Improving a minibinder against BioH, round by round

The target was BioH, a carboxylesterase of biotin synthesis from Gammaproteobacteria, represented by a sequence that may be only part of the protein. Its site was largely hydrophobic, formed by helices, strands and their adjoining loops. All structures and binding effects described here came from computation, and none from experiment.

Target sequence: MNNIWWQTKGQGNVHLVLLHGWGLNAEVWRCIDEELSSHFTLHLVDLPGFGRSRGFGALSLADMAEAVLQQAPDKAIWLGWSLGGLVASQIALTHPERVQALVTVASSPLF

Starting binder, 71 residues: MDLKKFFKYIPNKLLEILFILSDDDDDEEKLKKLAKLVFKEKEEESESDGSSVFVVVVFKGNTYEIKIPVN

Structure prediction before any mutation:
Amino acid sequence: MNNIWWQTKGQGNVHLVLLHGWGLNAEVWRCIDEELSSHFTLHLVDLPGFGRSRGFGALSLADMAEAVLQQAPDKAIWLGWSLGGLVASQIALTHPERVQALVTVASSPLF
Amino acid sequence: MDLKKFFKYIPNKLLEILFILSDDDDDEEKLKKLAKLVFKEKEEESESDGSSVFVVVVFKGNTYEIKIPVN
């Protein structure tokens, strides 16, 4: 696993990591990043294989989670949309010590 | 629903959830605030029939599901 595109904004005591959905990139968060970064230390991430995180082959969900964790703060609130929610959930299951809280967003609670 | 549509209609409730989780309050107070938010949402759900987004919060061994209407 090599470096993925990662941007950190703000100086809040609590870290917030934002994970986008399939086919997208961290630019989808730009409309709220100022408000969030005024309260959190905000982490914007292009998941492996998306956006600016090029050079990856097919990755399992677990491989994506590990790639993200390599650059993540020691502890954070993790928020994920759709695919990003699955990645965040994987992290919470395998590395609960890294997760202050898990927030997932979807059109269905079962996915 | 894609993320661009989601952020055009970012509900105050998502921001409220994130602020509850990050506040200086102790864990028990945060859990009470989350539970109250879920209870209030269920009362409002009976009046709404539009499209919805589901937010699941997992915090300190508790799981909360919050339905947020999106038009």

The binder's first helix lay across target residues including W29, I32, F40, L79 and W81, while its first strand formed backbone hydrogen bonds with target L102, T104 and A106. Each round made several substitutions in the baseline, the best binder so far, which at first was the starting design.

Round 1 made K30→E + F54→E + E65→M. In the binder's second helix, K30 had grazed target Q100. On its strands, F54 had bonded to the backbone of target A106 and rested against S107, S108 and P109, and E65 had touched P109. The variant was predicted to bind less avidly than the baseline. Of these contacts, only the backbone bond survived. Lost packing or the altered charges might have been responsible.

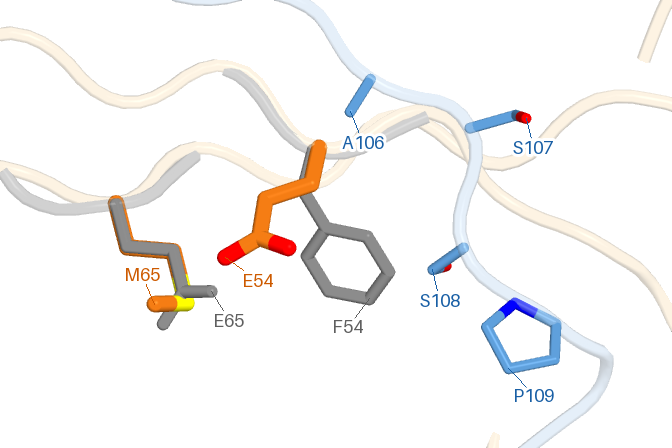
F54→E and E65→M near target A106, S107, S108 and P109, with old side chains gray, new ones orange and target residues blue. Each close-up shows one of several predicted models, with close polar atoms joined by dashes; a bond that most other predictions lack is treated as absent in the text.

Round 2 made L21→F + F54→M + F59→Y. Helical L21 had touched target I77 and A101 and hydrogen-bonded to Q100 through the backbone, F54 had lain along the target's S107–P109 loop, and F59 had met A101 from the first strand. The set seemed inconsequential for predicted binding. F21 and Y59 kept the packing, but the Q100 bond and the loop contacts of position 54 disappeared. A new backbone bond from binder S52 to target S108 may have compensated.

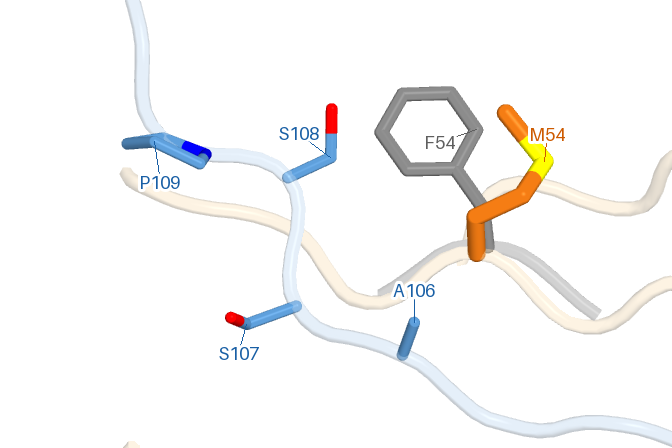
F54→M beside target A106, S107, S108 and P109.

Round 3 made F6→I + L14→A + L18→W + V56→A. Along the helix, F6 had touched target W81 and V105, L14 had touched L79, and L18 had nestled among L16, F40 and L79. V56 had bonded to the backbone of target T104. The computed result was a large loss relative to the baseline, with no reliable placement of the binder. Shrinking two hydrophobic contacts while crowding a tryptophan into a third probably spoiled the fit.

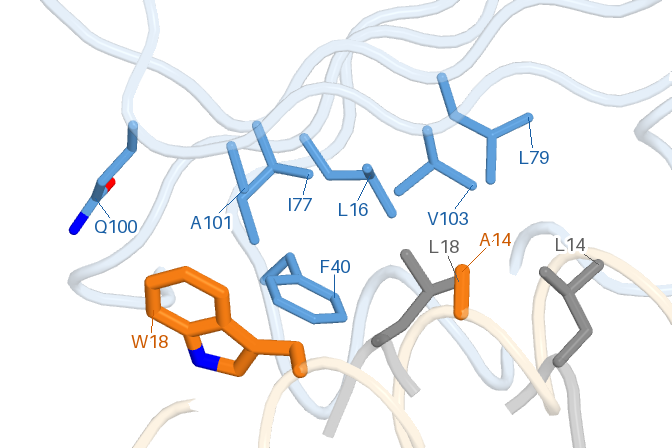
L18→W and L14→A amid target L16, F40, I77, L79 and V103.

Round 4 made I10→S + L18→S + V56→D + F59→W. The old residues had met target I32, the L16/F40/L79 cluster, the T104 backbone and A101, respectively. The prediction for this combination was strongly unfavorable, and the binder's position became uncertain. Two serines on the helix's contact face may have left it too polar for the surface opposite.

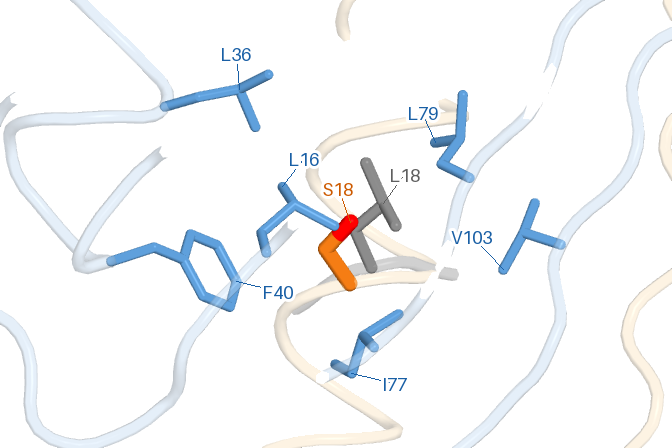
L18→S facing target L16, L36, F40, I77, L79 and V103.

Round 5 made L3→M + I10→V + L15→M + V56→M. L3 had touched target V28, W29 and W81, I10 had touched I32, helical L15 had brushed E35 and L36, and V56 had paired with T104. In the model, this variant was about as good a binder as the baseline. M3 kept the same partners, M15 and M56 pressed closer to theirs, and V10 lost steady contact. These conservative hydrophobic exchanges may simply have balanced out.

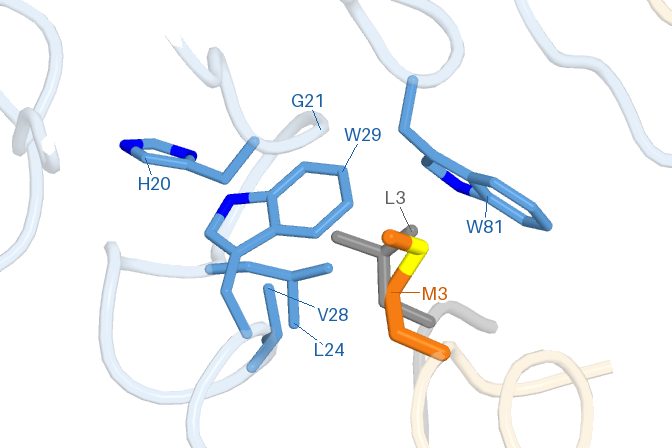
L3→M near target V28, W29 and W81.

Round 6 made F7→L + F54→Y + V56→D. Helical F7 had reached target V28, W29, C31 and I32, while F54 and V56 had bonded to A106 and T104. This binder was expected to bind about as avidly as the baseline. L7 gave up only V28, Y54 preserved the loop contacts, and D56 retained its hydrogen bond. Strand pairing uses main-chain atoms, which probably explains why even aspartate was tolerated at position 56.

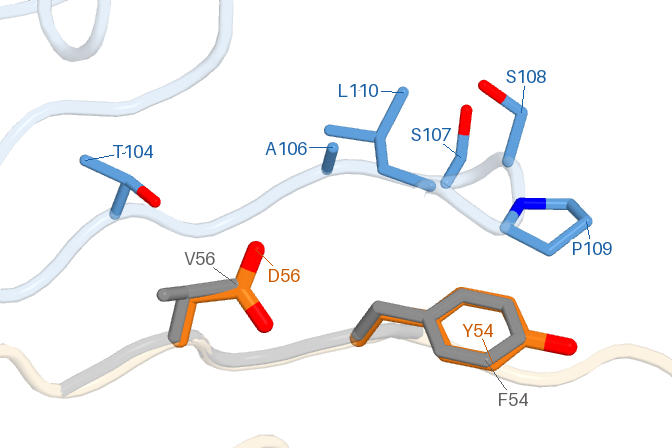
F54→Y and V56→D along target T104, A106, S107, S108 and P109.

Round 7 made L15→M + F19→I + V55→A + V57→T. On the helix, L15 had skimmed target E35 and L36, and F19 had leaned on H39 and F40. On the strand, V55 had touched target V105, and V57 had grazed L102 and V103. Together the substitutions appeared highly unfavorable to modelled binding, leaving no dependable complex. M15 had been tolerated earlier, so the likelier causes were the lost ring at 19 or the less hydrophobic strand.

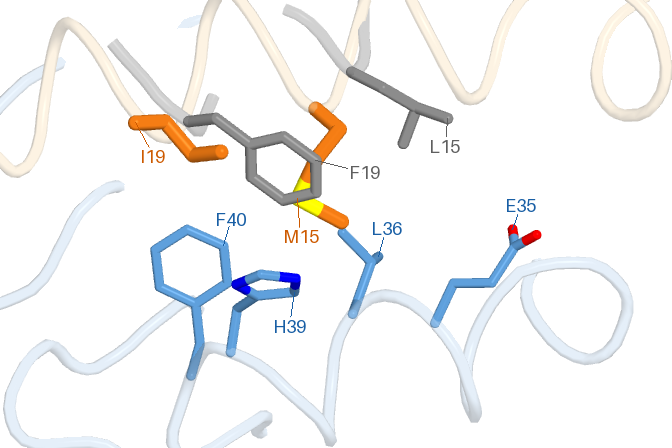
L15→M and F19→I opposite target E35, L36, H39 and F40.

Round 8 made D2→N + F6→K + S22→N + F59→L. D2, in the opening loop, had no lasting contact. F6 had touched target W81 and V105, helical S22 had touched V14 and F40, and F59 had touched A101. The result was a loss in predicted binding. N2 stayed free and N22 kept its partners, but K6 disengaged and L59 only brushed target Q100 and A101. Trading an aromatic ring for a charge beside nonpolar target residues plausibly contributed.

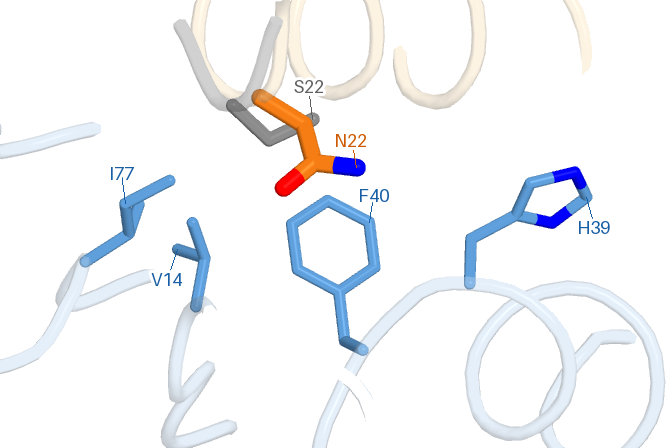
S22→N beside target V14, H39, F40 and I77.

Round 9 made F19→L + E47→G + F54→L + E65→D. F19 had touched target H39 and F40, loop residue E47 had no steady partner, F54 had covered the S107–P109 loop, and E65 had reached P109. The computed effect on binding was negligible. L19 kept only H39, L54 kept only its backbone bond, and G47 and D65 made no stable contact. Packing against that target loop therefore looked dispensable, making the charge changes a more likely explanation for round 1.

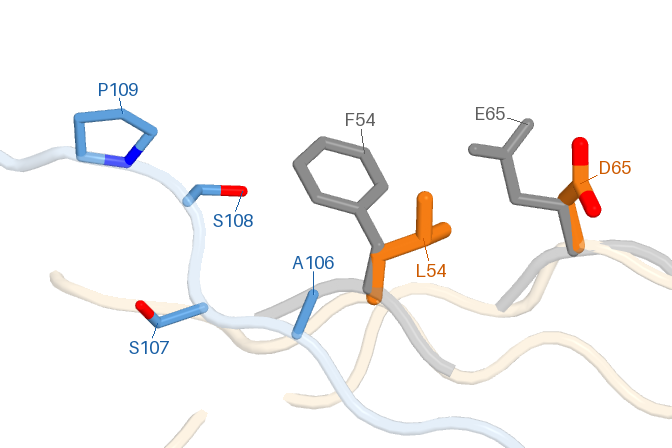
F54→L and E65→D near target A106, S107, S108 and P109.

Round 10 made M1→V + L14→K + L18→M + V56→F. Terminal M1 had touched target W81, L14 and L18 had shared L79, and V56 had paired with T104. The variant was predicted to be a far worse binder than the baseline, and could not be placed with confidence. Lysine at 14 was a natural suspect, because burying a charge against leucine is costly, though it was not tested alone.

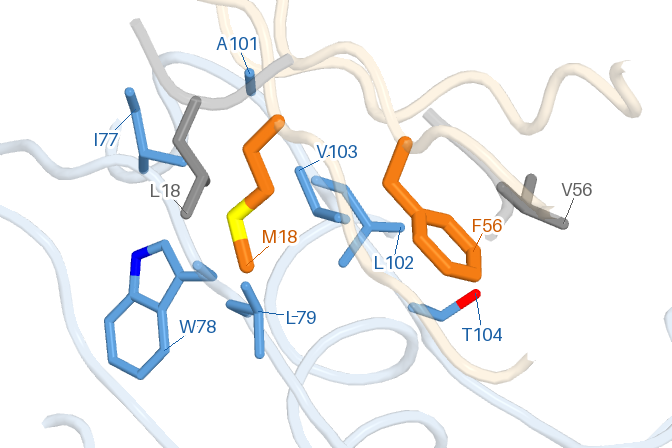
L18→M and V56→F, overlaid on the baseline pose, with target I77, L79 and A101 through T104.

Round 11 made L21→K + S52→E + F54→M + V58→N. L21 had touched target I77 and A101. Along the strand, S52 had grazed target S107, F54 had adjoined the same loop, and V58 had both bonded to and rested on L102. This binder was expected to bind far less avidly than the baseline, and no trustworthy arrangement emerged. Since M54 had been tolerated before, polar groups at the hydrophobic positions 21 and 58 were more plausible causes.

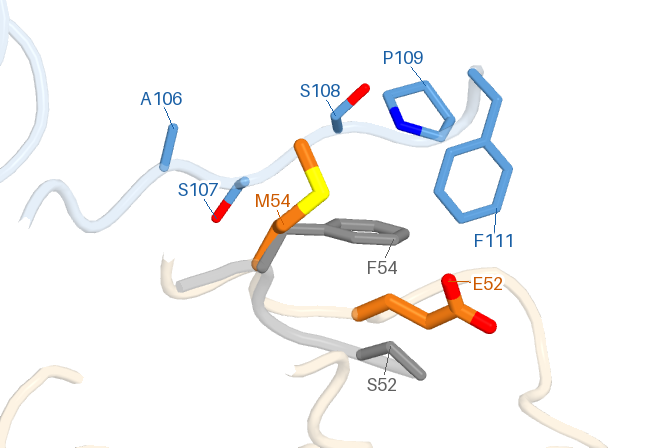
F54→M and S52→E near target A106, S107, S108, P109 and F111.

Round 12 made P11→F + L18→A + S22→G, all in the first helix. P11 had no steady partner, L18 had touched target L16, F40 and L79, and S22 had touched V14 and F40. The set appeared favorable to predicted binding, and the variant became the baseline. F11 now reached target W29, C31, I32 and W81, while A18 kept F40 and G22 only skimmed the surface. The binder shifted, bringing its I10 to target W81, L14 to V105 and L15 to I32, while its L3, F6 and F7 gave up some contacts. Probably the new ring filled a hydrophobic patch as the smaller residues let the helix resettle, but their contributions were not separated.

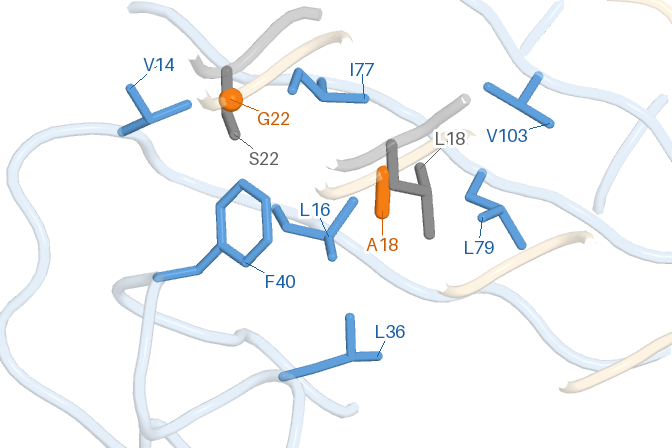
L18→A and S22→G facing target V14, L16, L36, F40, I77, L79 and V103.

Round 13 made I10→V + L14→F + L15→P + A18→R. In the new baseline, I10 had touched target W81, L14 had touched L79 and V105, L15 had touched I32, E35 and L36, and A18 had touched F40. The modelled result was a steep loss, without a credible bound position. Proline could have disrupted the helix, and arginine would have put bulk and charge against a hydrophobic surface.

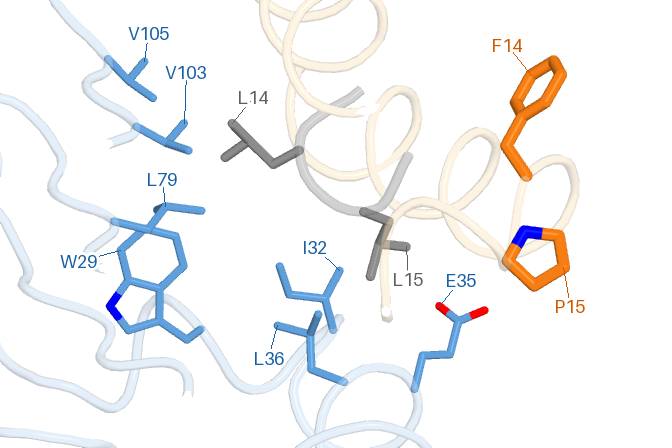
L14→F and L15→P, overlaid on the baseline pose, with target W29, I32, E35, L36, L79 and V105.

Round 14 made F7→Y + I10→V + V55→I + V56→R. F7 and I10 had both touched target W81, V55 had touched V105, and V56 had paired with T104. The prediction was favorable, and this variant became the baseline. Y7 and V10 stayed on W81, now joined by binder L14. R56 kept the backbone bond, I55 only brushed target V103 through V105, and a bond between binder S52 and target S108 was lost. Closer packing around W81 may have helped, but the contacts did not clearly explain the gain.

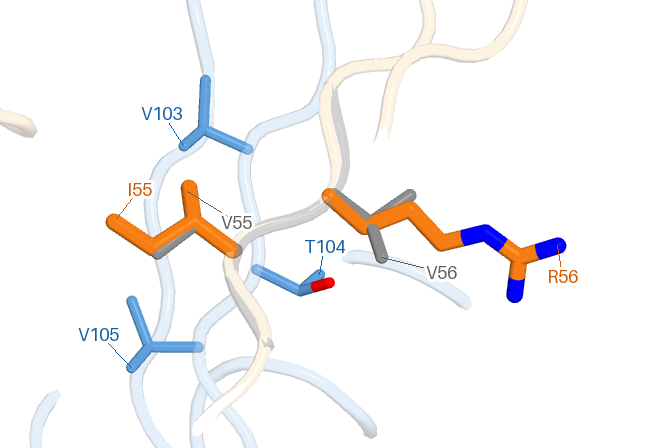
V56→R and V55→I along target V103, T104 and V105.

Round 15 made I17→R + F19→Y + L21→W + F54→Y. On the helix, I17 had touched target V103, F19 had touched E35, H39 and F40, and L21 had touched I77 and A101. F54 had bonded to target A106 and touched S108. The variant was a far worse binder by prediction, and its placement was unreliable. Y54 had been tolerated earlier, so charge at 17 or excess bulk at 21 seemed more likely causes.

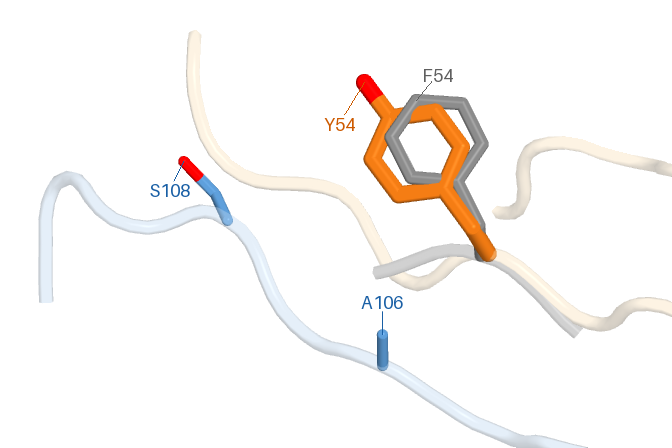
F54→Y beside target A106 and S108.

Round 16 made D2→S + L3→F + Y9→D, near the binder's N-terminus. None of the old residues had a lasting target contact in this baseline. The variant was expected to bind about as avidly as the baseline, which was retained. S2 and D9 stayed unengaged, F3 reached target W81 and binder K4 met C31, but binder I17 lost V103. The peripheral gains may have been offset by that loss.

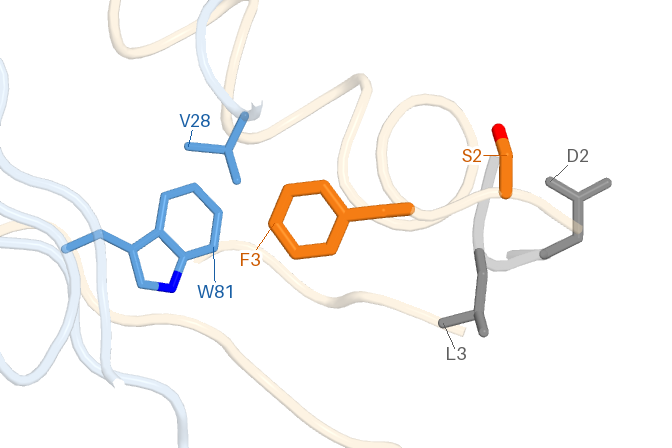
L3→F and D2→S near target V28 and W81, with the old binder overlaid on the new pose.

The best design came from round 14 and carried F7→Y + I10→V + P11→F + L18→A + S22→G + V55→I + V56→R. It was predicted to bind far better than the starting design, with a confidently modelled interface.

Final binder: MDLKKFYKYVFNKLLEIAFILGDDDDDEEKLKKLAKLVFKEKEEESESDGSSVFIRVVFKGNTYEIKIPVN

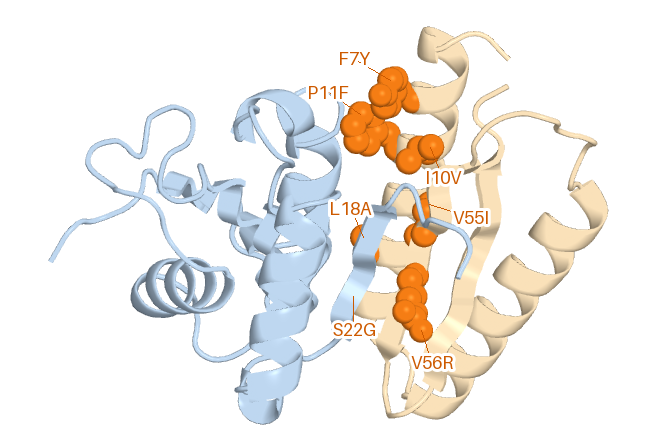
The final complex, with the target pale blue, the binder pale orange and side chains that differ from the start as orange spheres.

For this target, the predictions favored a hydrophobic helix face beside a paired strand. On the helix, they favored an aromatic residue at binder position 11 against target W29, C31, I32 and W81, together with small residues at 18 and 22 near target F40. Binder Y7, V10 and L14 surrounded target W81, and every variant that replaced L14 fared far worse, though always alongside other substitutions. Binder L15, I17, F19 and L21 extended the nonpolar face across target L36, V103, F40 and I77.

On the strand, binder positions 54, 56 and 58 supplied backbone bonds to target A106, T104 and L102. The side chains at 54 and 56 could vary considerably, whereas the favored designs kept 55, 57, 58 and 59 hydrophobic. The combinations predicted to bind worst suggested avoiding charged or polar groups at binder positions 14, 17, 18, 21 and 58, tryptophan at 18 or 21, and proline in the middle of the helix.